Engineer: The binder covers a patch of helix, loop and a little strand on PputGB1_4120, a YcgL domain-containing protein from Pseudomonas putida.

The target sequence is: MKRICSIYKSPRKNEMYLYVLKADGLERVPEGLLPFFGTPMHAFDLVLSPERKLAREDITKVLENLDNQGYHLQMPPAEDEYIEHLPEELLRRNDPV

The starting antibody Fv is: VH: QVQLQESGPGLVKPSETLSLTCTVSGFSVNLYKLHWVRQAPGKGLEWLGVIRADGNTYYNTPFTSRLTISVDTSKNQFSLKLSSVTAADTAVYYCARSTDRTLFHWGQGTLVTVSS VL: EIVLTQSPDFQSVTPKEKVTITCRASQSVSSYMHWYQQKPDQSPKLLIKHASTLVSGIPSRFSGSGSGTDFTLTINSLEAEDAATYYCQQNNSDLWTFGQGTKLEIK

The predicted pose of the binder on its target:
């Protein structure tokens, strides 16, 4: 089943996106989420279908969330995937002494 | 806080256009479904129509030729225009916002009387 | 058009008693039935959504049941503040409709 989806960027968290059904807008987004997410910045609209490939999200999960709760929140990549965020002491443990 | 407030003339002459504005705070008008509902004195609630977040409108059948619902994103307002009014259009008019596909947030209502 | 018929139109009730209000739809609305309370000179207030889900902040003495065409709002132990008019409302289609209302008064 195809859905017209609006995708919003967070002004507060890089690489965090909010998917909603375009016709519904934000009406099914929990009120407590909006202060955390910030004022949604519209990025683009997209037609989603089970055949659509998404870069970092499972299309089946996105469609289930849109149907069941009316939104999908795409979180940024986990911070432990970025080695440059590690304390310098940990990085030095692997250096030649 | 989500708030909605109706405003407009309380008296409208027959055959003229009834025009109301709903001023909102706590949300953006273009991101939610927005409804108008009315209630004639001593009568029940009557759903008039909706403008959806995609801009599409749906009107109750008796009003399809007379009703216009629109948004003004720059003022964060939405409006109702009802043309060719008669005494039967005398009612309290409510604006409301959908939450989880139901009408949780309502304005306080404004009485509009259609009279010569 | 889906017509909603409530019963009764009016009821005078004693505090602490159980009150039952029914709403019958002219065709199936699945679970897309909602209940509102309206006190004099006030805006309607959502009580029950999706047939049986109690809205946050609404007292637990209110409950809803039903699906398809027959729906019920129940007030298990009536309080004086529950004197109001009650409306059912369906949105199984893009054309929303309300029932005619049920007015409850306190004896």
């Amino acid at each position: 089943m195809k859905r017209i989806c609006s995708i919003y960027k967070s002004p507060r968290k890089n690489e965090m996106y909010l998917y909603v059904l375009k016709a519904d807008g934000l009406e099914r987004v929990p009120e407590g989420l909006l202060p955390f997410f910030g004022t949604p910045m519209h990025a683009f609209d997209l037609v989603l279908s089970p055949e659509r490939k998404l870069a970092r999200e499972d299309i089946t999960k996105v469609l289930e969330n849109l149907d069941n709760q009316g939104y999908h929140l795409q979180m940024p990549p986990a911070e432990d995937e970025y080695i440059e965020h590690l304390p310098e002491e940990l990085l030095r443990r692997n250096d030649p002494v | 806080q989500v708030q909605l407030q109706e405003s407009g003339p309380g008296l409208v002459k027959p055959s003229e256009t009834l025009s109301l504005t709903c001023t909102v705070s706590g949300f953006s008008v273009n991101l939610y479904k927005l409804h108008w509902v009315r209630q004639a004195p001593g009568k029940g609630l009557e759903w008039l129509g909706v403008i959806r977040a995609d801009g599409n409108t749906y009107y109750n059948t008796p009003f399809t030729s007379r009703l216009t619902i629109s948004v003004d994103t720059s003022k964060n307002q939405f409006s109702l225009k009802l043309s060719s009014v008669t005494a039967a259009d005398t009612a309290v008019y409510y604006c409301a916002r959908s939450t989880d596909r139901t009408l949780f947030h309502w304005g306080q209502g404004t009485l509009v009387t259609v009279s010569s | 058009e889906i017509v909603l018929t409530q019963s009764p139109d009016f009821q005078s009730v004693t505090p602490k008693e159980k009150v039952t209000i029914t709403c019958r739809a002219s065709q199936s609305v699945s679970s897309y039935m909602h209940w509102y309370q309206q006190k004099p000179d006030q805006s309607p207030k959502l009580l029950i959504k999706h047939a049986s889900t109690l809205v946050s902040g609404i007292p637990s003495r209110f409950s809803g049941s039903g699906s398809g065409t027959d729906f019920t709002l129940t007030i298990n132990s009536l309080e004086a503040e529950d004197a109001a008019t009650y409306y059912c409302q369906q949105n199984n289609s893009d054309l929303w409709t309300f029932g005619q209302g049920t007015k409850l008064e306190i004896k």

How do they meet?

Analyst: Every structure and outcome here is a prediction, and none rests on measurement. H: and L: mark the heavy and light chains, each numbered sequentially, and target residues have no prefix.

In CDR-H1, H:L31 rests against Y8 and L26, H:Y32 against L26 and E27, and H:K33 touches E27 and forms a salt bridge with D24. In CDR-H2, H:A53 shares a backbone hydrogen bond with A23, while H:D54 lies against K22 and A23. In CDR-H3, H:R97 pairs with E31, H:D100 with R28, and H:R101 with D24.

Engineer: With that as the baseline, what do H:S98→H and H:T99→S do in CDR-H3?

Analyst: The mutant is a far poorer predicted binder. Both original residues only graze E27, and the mutant has no reliable placement, so contacts cannot explain the loss.

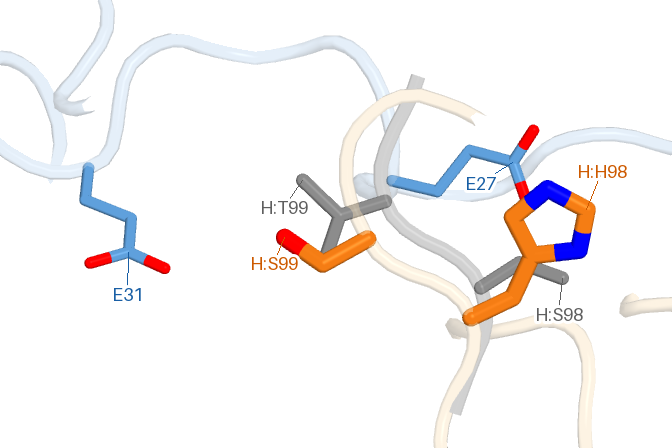
H:S98→H and H:T99→S near E27 and E31, with old side chains gray, new ones orange and target residues blue. Here and below, any dashes link polar atoms that lie close in one sampled model; the text goes by what most predictions agree on, which may be fewer bonds.

Engineer: What about H:K33→R with H:F104→K in CDR-H3?

Analyst: Predicted binding is about the same, so the baseline stays. Arginine's broad charged group bridges both D24 and E27, and H:K104 pairs with E31 where phenylalanine had no lasting contact. Extra salt bridges need not bring a net gain.

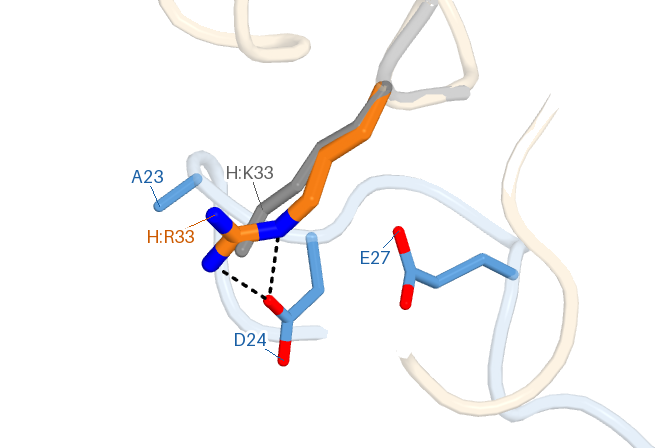
H:K33→R beside A23, D24 and E27.

Engineer: And H:K33→R with H:D100→N?

Analyst: This is probably a poorer predicted binder. H:R33 keeps the D24 bridge and bonds to the backbone of A23. Neutral H:N100 retains the backbone bond with E27 but reduces the R28 salt bridge to a hydrogen bond, which may be the cost.

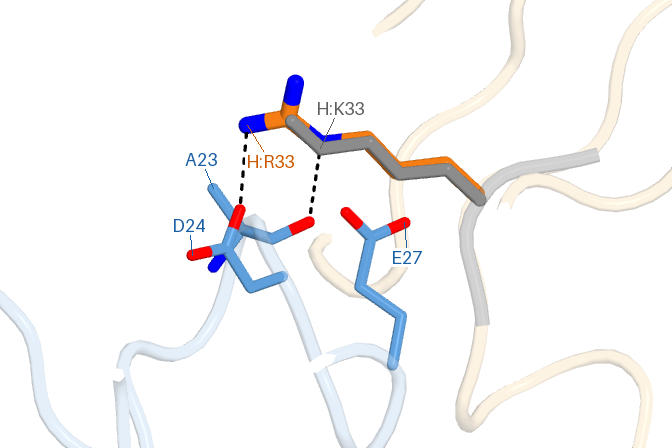
H:K33→R with A23, D24 and E27.

Engineer: How do H:Y32→V and H:S98→K fare?

Analyst: They make a much poorer predicted binder, with no dependable pose. Losing the ring against L26 and E27 could be responsible, as could crowding from a long lysine in place of serine.

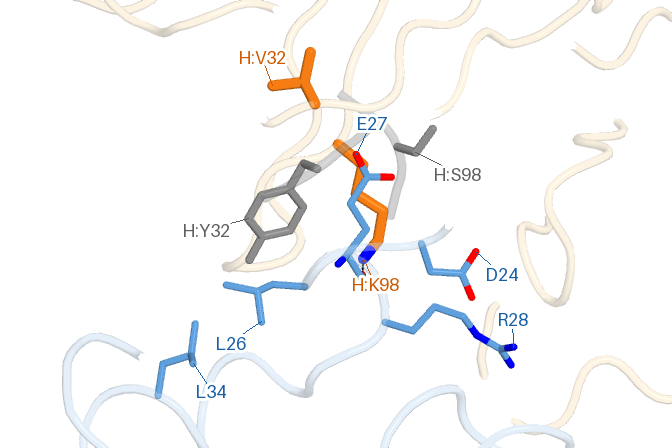
H:Y32→V and H:S98→K near L26, E27 and R28.

Engineer: Suppose H:K33→R and H:D100→N come with L:S30→R and L:Y32→S in CDR-L1?

Analyst: That is a comparable predicted binder, and it is not kept. H:R33 bridges D24 and E27, and H:T99 now meets E31 and P96, perhaps offsetting the lost R28 bridge. Neither light-chain position holds the target before or after.

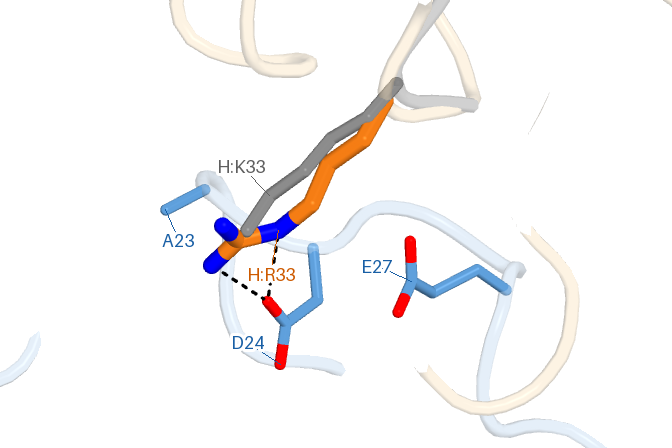
H:K33→R shown with A23, D24 and E27.

Engineer: What comes of H:R52→K in CDR-H2 with H:R101→Y?

Analyst: The result is a better predicted binder and becomes the baseline. H:R101 pairs with D24 but puts a positive charge beside R28. Tyrosine removes that repulsion, hydrogen-bonds to D24 and lies against D24, E27 and R28, which plausibly suits this mixed-charge patch. H:K52 also settles against A23, which arginine only brushes, and H:S98 gains a bond to E27. Neither mutation can take sole credit.

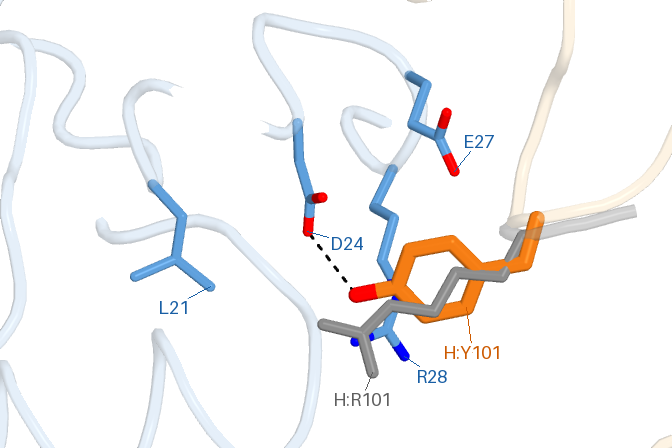
H:R101→Y among L21, D24, E27 and R28.

Engineer: How do H:K33→R and H:D100→N behave on this baseline?

Analyst: They give a poorer predicted binder. H:R33 adds a bridge to E27 and H:N100 adds hydrogen bonding there, but these apparently fail to repay the lost pairing with R28.

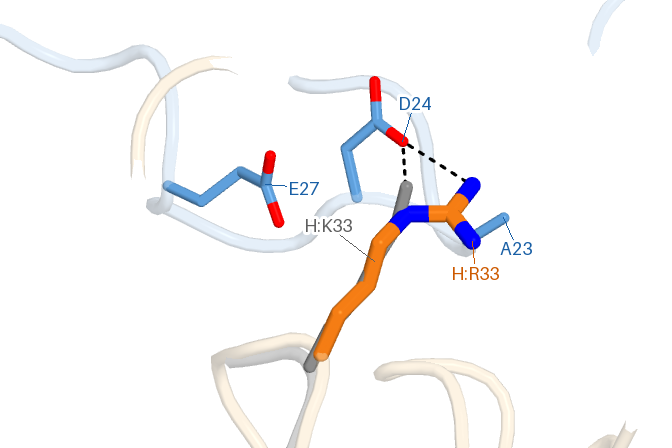
H:K33→R next to A23, D24 and E27.

Engineer: What about H:K33→G, H:D100→N, H:Y101→F and L:S30→G?

Analyst: This mutant is also a poorer predicted binder. Glycine gives up the D24 bridge, and asparagine the R28 bridge. Phenylalanine preserves the ring's packing but lacks the hydroxyl for D24. H:K52 and H:A53 lose their hold on A23, while L:G30 makes no lasting contact. Together the losses seem to outweigh a new bond from H:H105 to E31.

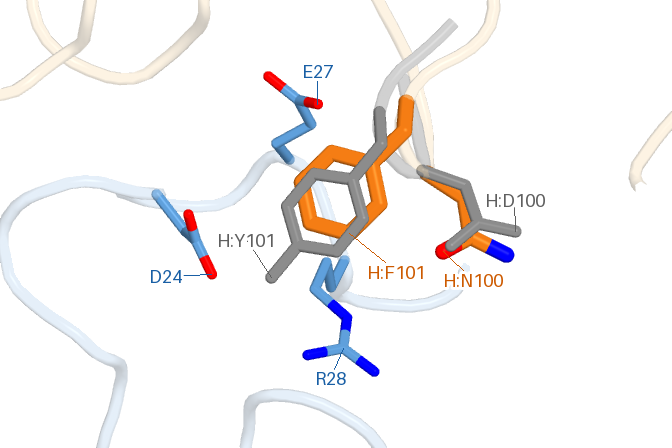
H:Y101→F and H:D100→N beside D24, E27 and R28.

Engineer: And H:K33→F with H:D100→N?

Analyst: It is a far poorer predicted binder, with no settled pose. The arginine version of this pair loses less, suggesting that the acidic D24 and E27 favor a positive side chain over a nonpolar ring.

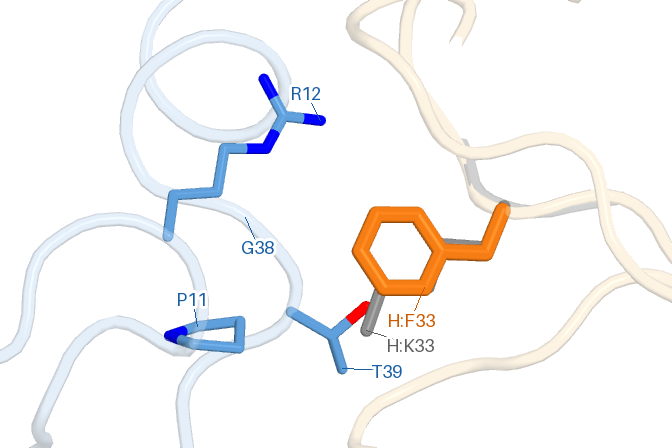
H:K33→F near P11, R12, G38 and T39, with the old binder overlaid on the new pose.

Engineer: What happens with H:D54→F and H:T99→K?

Analyst: The pair yields a much poorer predicted binder. Phenylalanine reaches Y8 and H42, but CDR-H2 loses its backbone bonds with K22 and A23, so the bulky ring may displace the loop. H:K99 only skims E27 and E31.

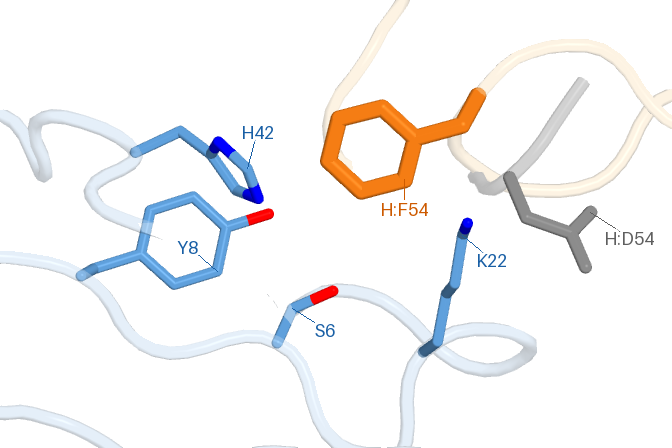
H:D54→F near Y8, K22 and H42, with the old binder overlaid on the new pose.

Engineer: How about H:Y32→R and H:S98→K?

Analyst: That is a far poorer predicted binder, and its placement is uncertain. Positive charges might seem suited to E27, but they replace tyrosine's packing and serine's hydrogen bond. Both mutants at H:Y32 include H:S98→K, so the effects cannot be separated.

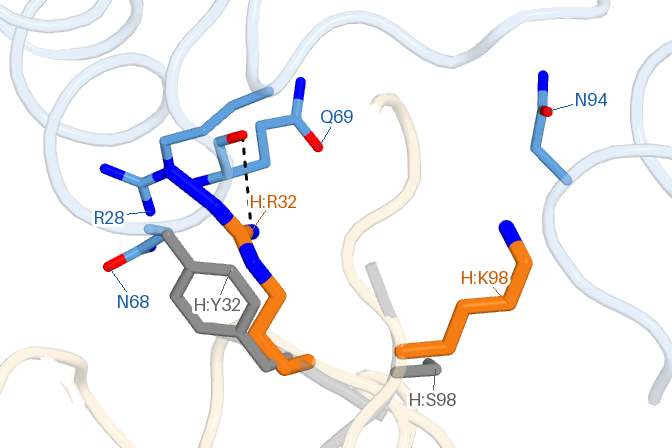
H:Y32→R and H:S98→K near R28, N68, Q69 and N94, with the old binder overlaid on the new pose.

Engineer: What do H:K52→Y, H:D54→W, H:T99→H and H:Y101→M do together?

Analyst: They produce a much poorer predicted binder that cannot be placed reliably. Large rings may crowd the contact with K22 and A23, and methionine cannot reproduce tyrosine's bond to D24, but no single cause stands out.

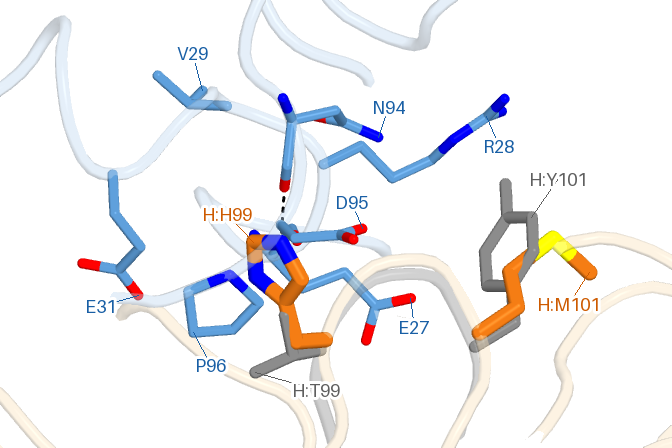
H:T99→H and H:Y101→M near E27, R28, E31 and P96.

Engineer: And H:D54→N with H:Y101→R?

Analyst: This one is a far poorer predicted binder. H:N54 keeps aspartate's contacts, so suspicion falls on the arginine, which loses D24 and again sets a positive charge near R28. H:D100 also loses its R28 bridge and sits near the like-charged D95.

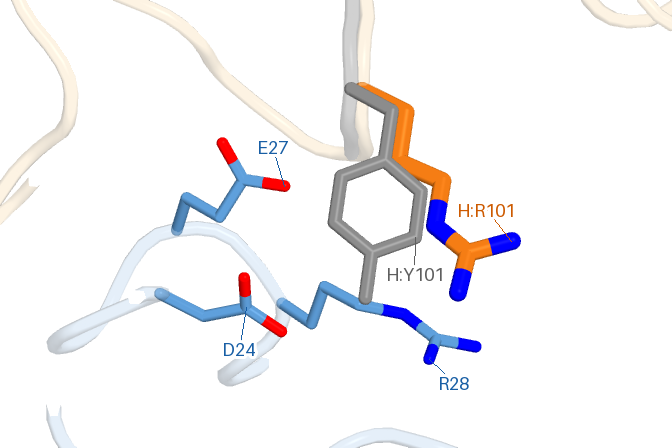
H:Y101→R beside D24, E27 and R28.

Engineer: What of H:K33→F, H:T99→N, H:D100→N and L:Y32→N?

Analyst: Again the mutant is a far poorer predicted binder, without a trustworthy pose. It lacks the charges that pair with D24 and R28, and the added asparagines, at positions with little or no contact, bring no rescue.

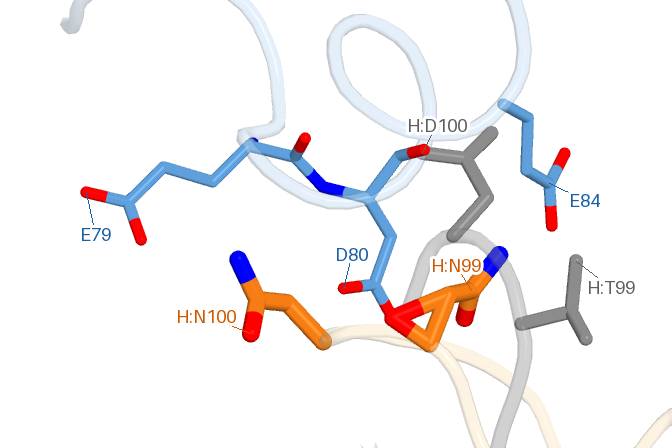
H:D100→N and H:T99→N near E79, D80 and E84, with the old binder overlaid on the new pose.

Engineer: How does H:T99→K fare with L:N91→S in CDR-L3?

Analyst: It is a slightly better predicted binder, and both mutations join the baseline. Threonine grazes E27, whereas lysine grazes E31 too and may benefit from loose attraction to these acids. Neither light-chain residue has a lasting contact, so the cause is unclear. The result does suggest that H:D54→F drives the loss in the earlier mutant with H:K99.

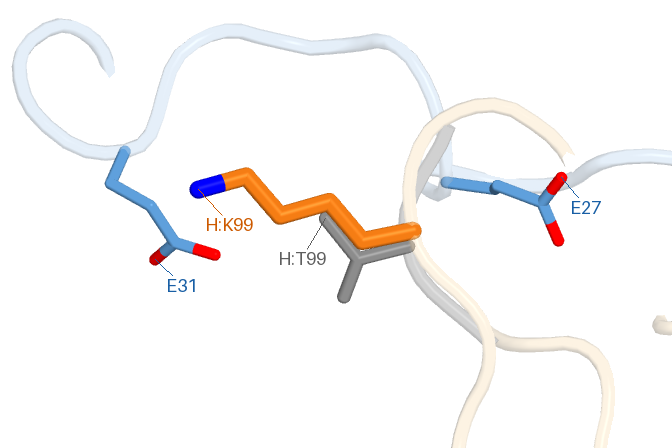
H:T99→K near E27 and E31.

Engineer: What about H:K33→R and H:D100→N with L:K49→W in the framework and L:N92→Y in CDR-L3?

Analyst: These make a slightly better predicted binder, and all four carry forward. H:R33 bridges D24 and E27. H:N100 gives up the R28 bridge, but H:Y101 now hydrogen-bonds to R28, H:K99 pairs with E31, and H:D54 gains a backbone bond with K22. The light-chain positions make no stable target contact before or after, so any contribution is presumably indirect.

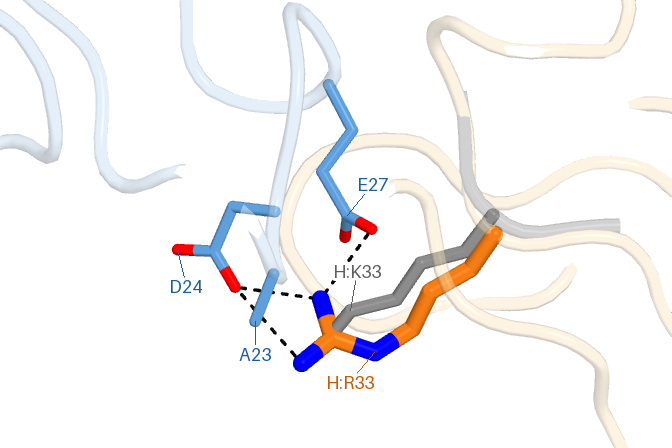
H:K33→R alongside A23, D24 and E27.

Engineer: What follows from H:A53→Q with H:H105→R in CDR-H3?

Analyst: They give a much poorer predicted binder with no clear pose. H:A53 lies backbone to backbone with A23, where glutamine may not fit. H:H105 only brushes E31, but its replacement could matter too.

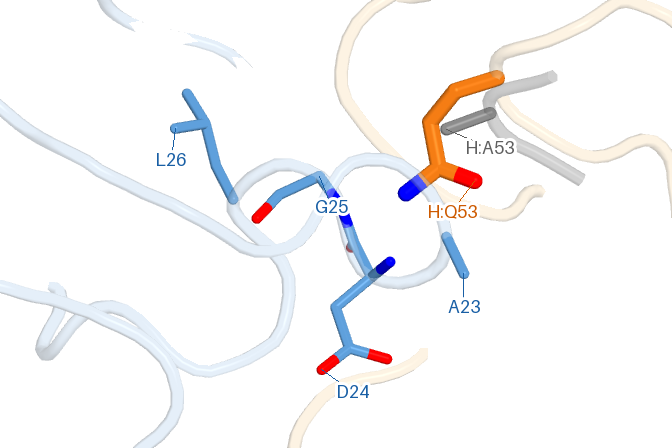
H:A53→Q near A23, D24, G25 and L26, with the old binder overlaid on the new pose.

Engineer: And H:K99→L with H:Y101→R?

Analyst: The mutant is a far poorer predicted binder. Leucine touches E27 and E31 but cannot form the salt bridge. Arginine keeps the backbone bond to E27 while losing tyrosine's packing and its bonds to D24 and R28. H:R33 also loses its snug fit against D24. Both mutations may contribute.

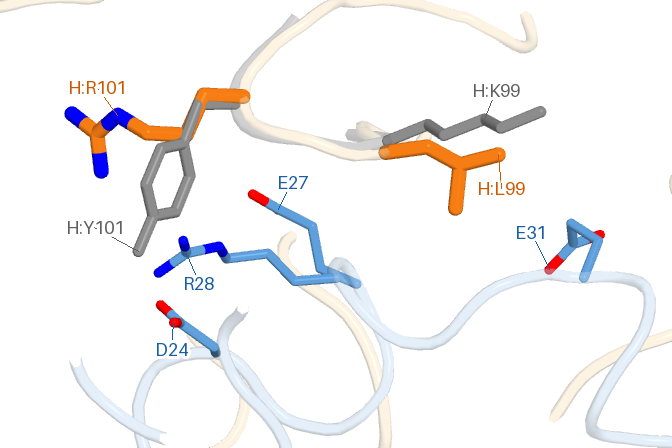
H:K99→L and H:Y101→R among D24, E27, R28 and E31.

Engineer: Which design comes out best overall?

Analyst: The baseline carrying H:K33→R, H:R52→K, H:T99→K, H:D100→N, H:R101→Y, L:K49→W, L:N91→S and L:N92→Y. It is a far better predicted binder than the start, with a confidently modelled interface.

Its sequence is: VH: QVQLQESGPGLVKPSETLSLTCTVSGFSVNLYRLHWVRQAPGKGLEWLGVIKADGNTYYNTPFTSRLTISVDTSKNQFSLKLSSVTAADTAVYYCARSKNYTLFHWGQGTLVTVSS VL: EIVLTQSPDFQSVTPKEKVTITCRASQSVSSYMHWYQQKPDQSPKLLIWHASTLVSGIPSRFSGSGSGTDFTLTINSLEAEDAATYYCQQSYSDLWTFGQGTKLEIK

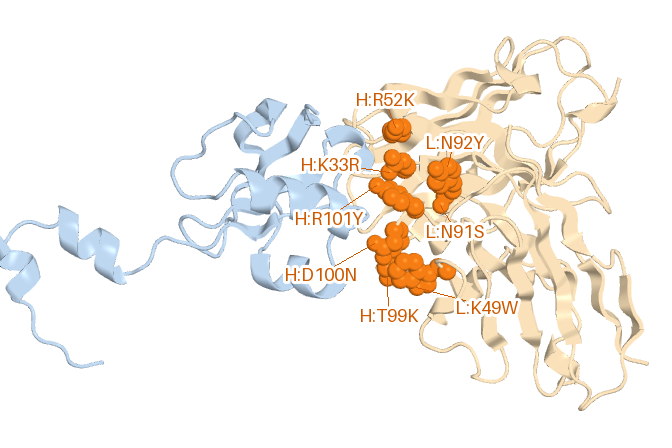
The final complex, with the target pale blue, the binder pale orange and side chains that differ from the start as orange spheres.

Engineer: What does this target want from a binder?

Analyst: The predictions favor a heavy-chain grip on the stretch from K22 to E31. Positive side chains suit the acids, with H:R33 facing D24 and E27, and H:K99 facing E31. Where D24 and E27 adjoin R28, they favor the neutral, hydrogen-bonding ring of H:Y101. H:L31 and H:Y32 supply nonpolar packing around L26, while the compact H:A53, H:D54 and H:N100 supply backbone bonds.

They disfavor arginine in place of H:Y101, glycine or phenylalanine in place of H:R33, and bulky replacements for H:A53, H:D54 or H:S98. Giving up the H:D100 salt bridge appears tolerable only in some combinations. Since every mutant combines mutations, these preferences remain inferences.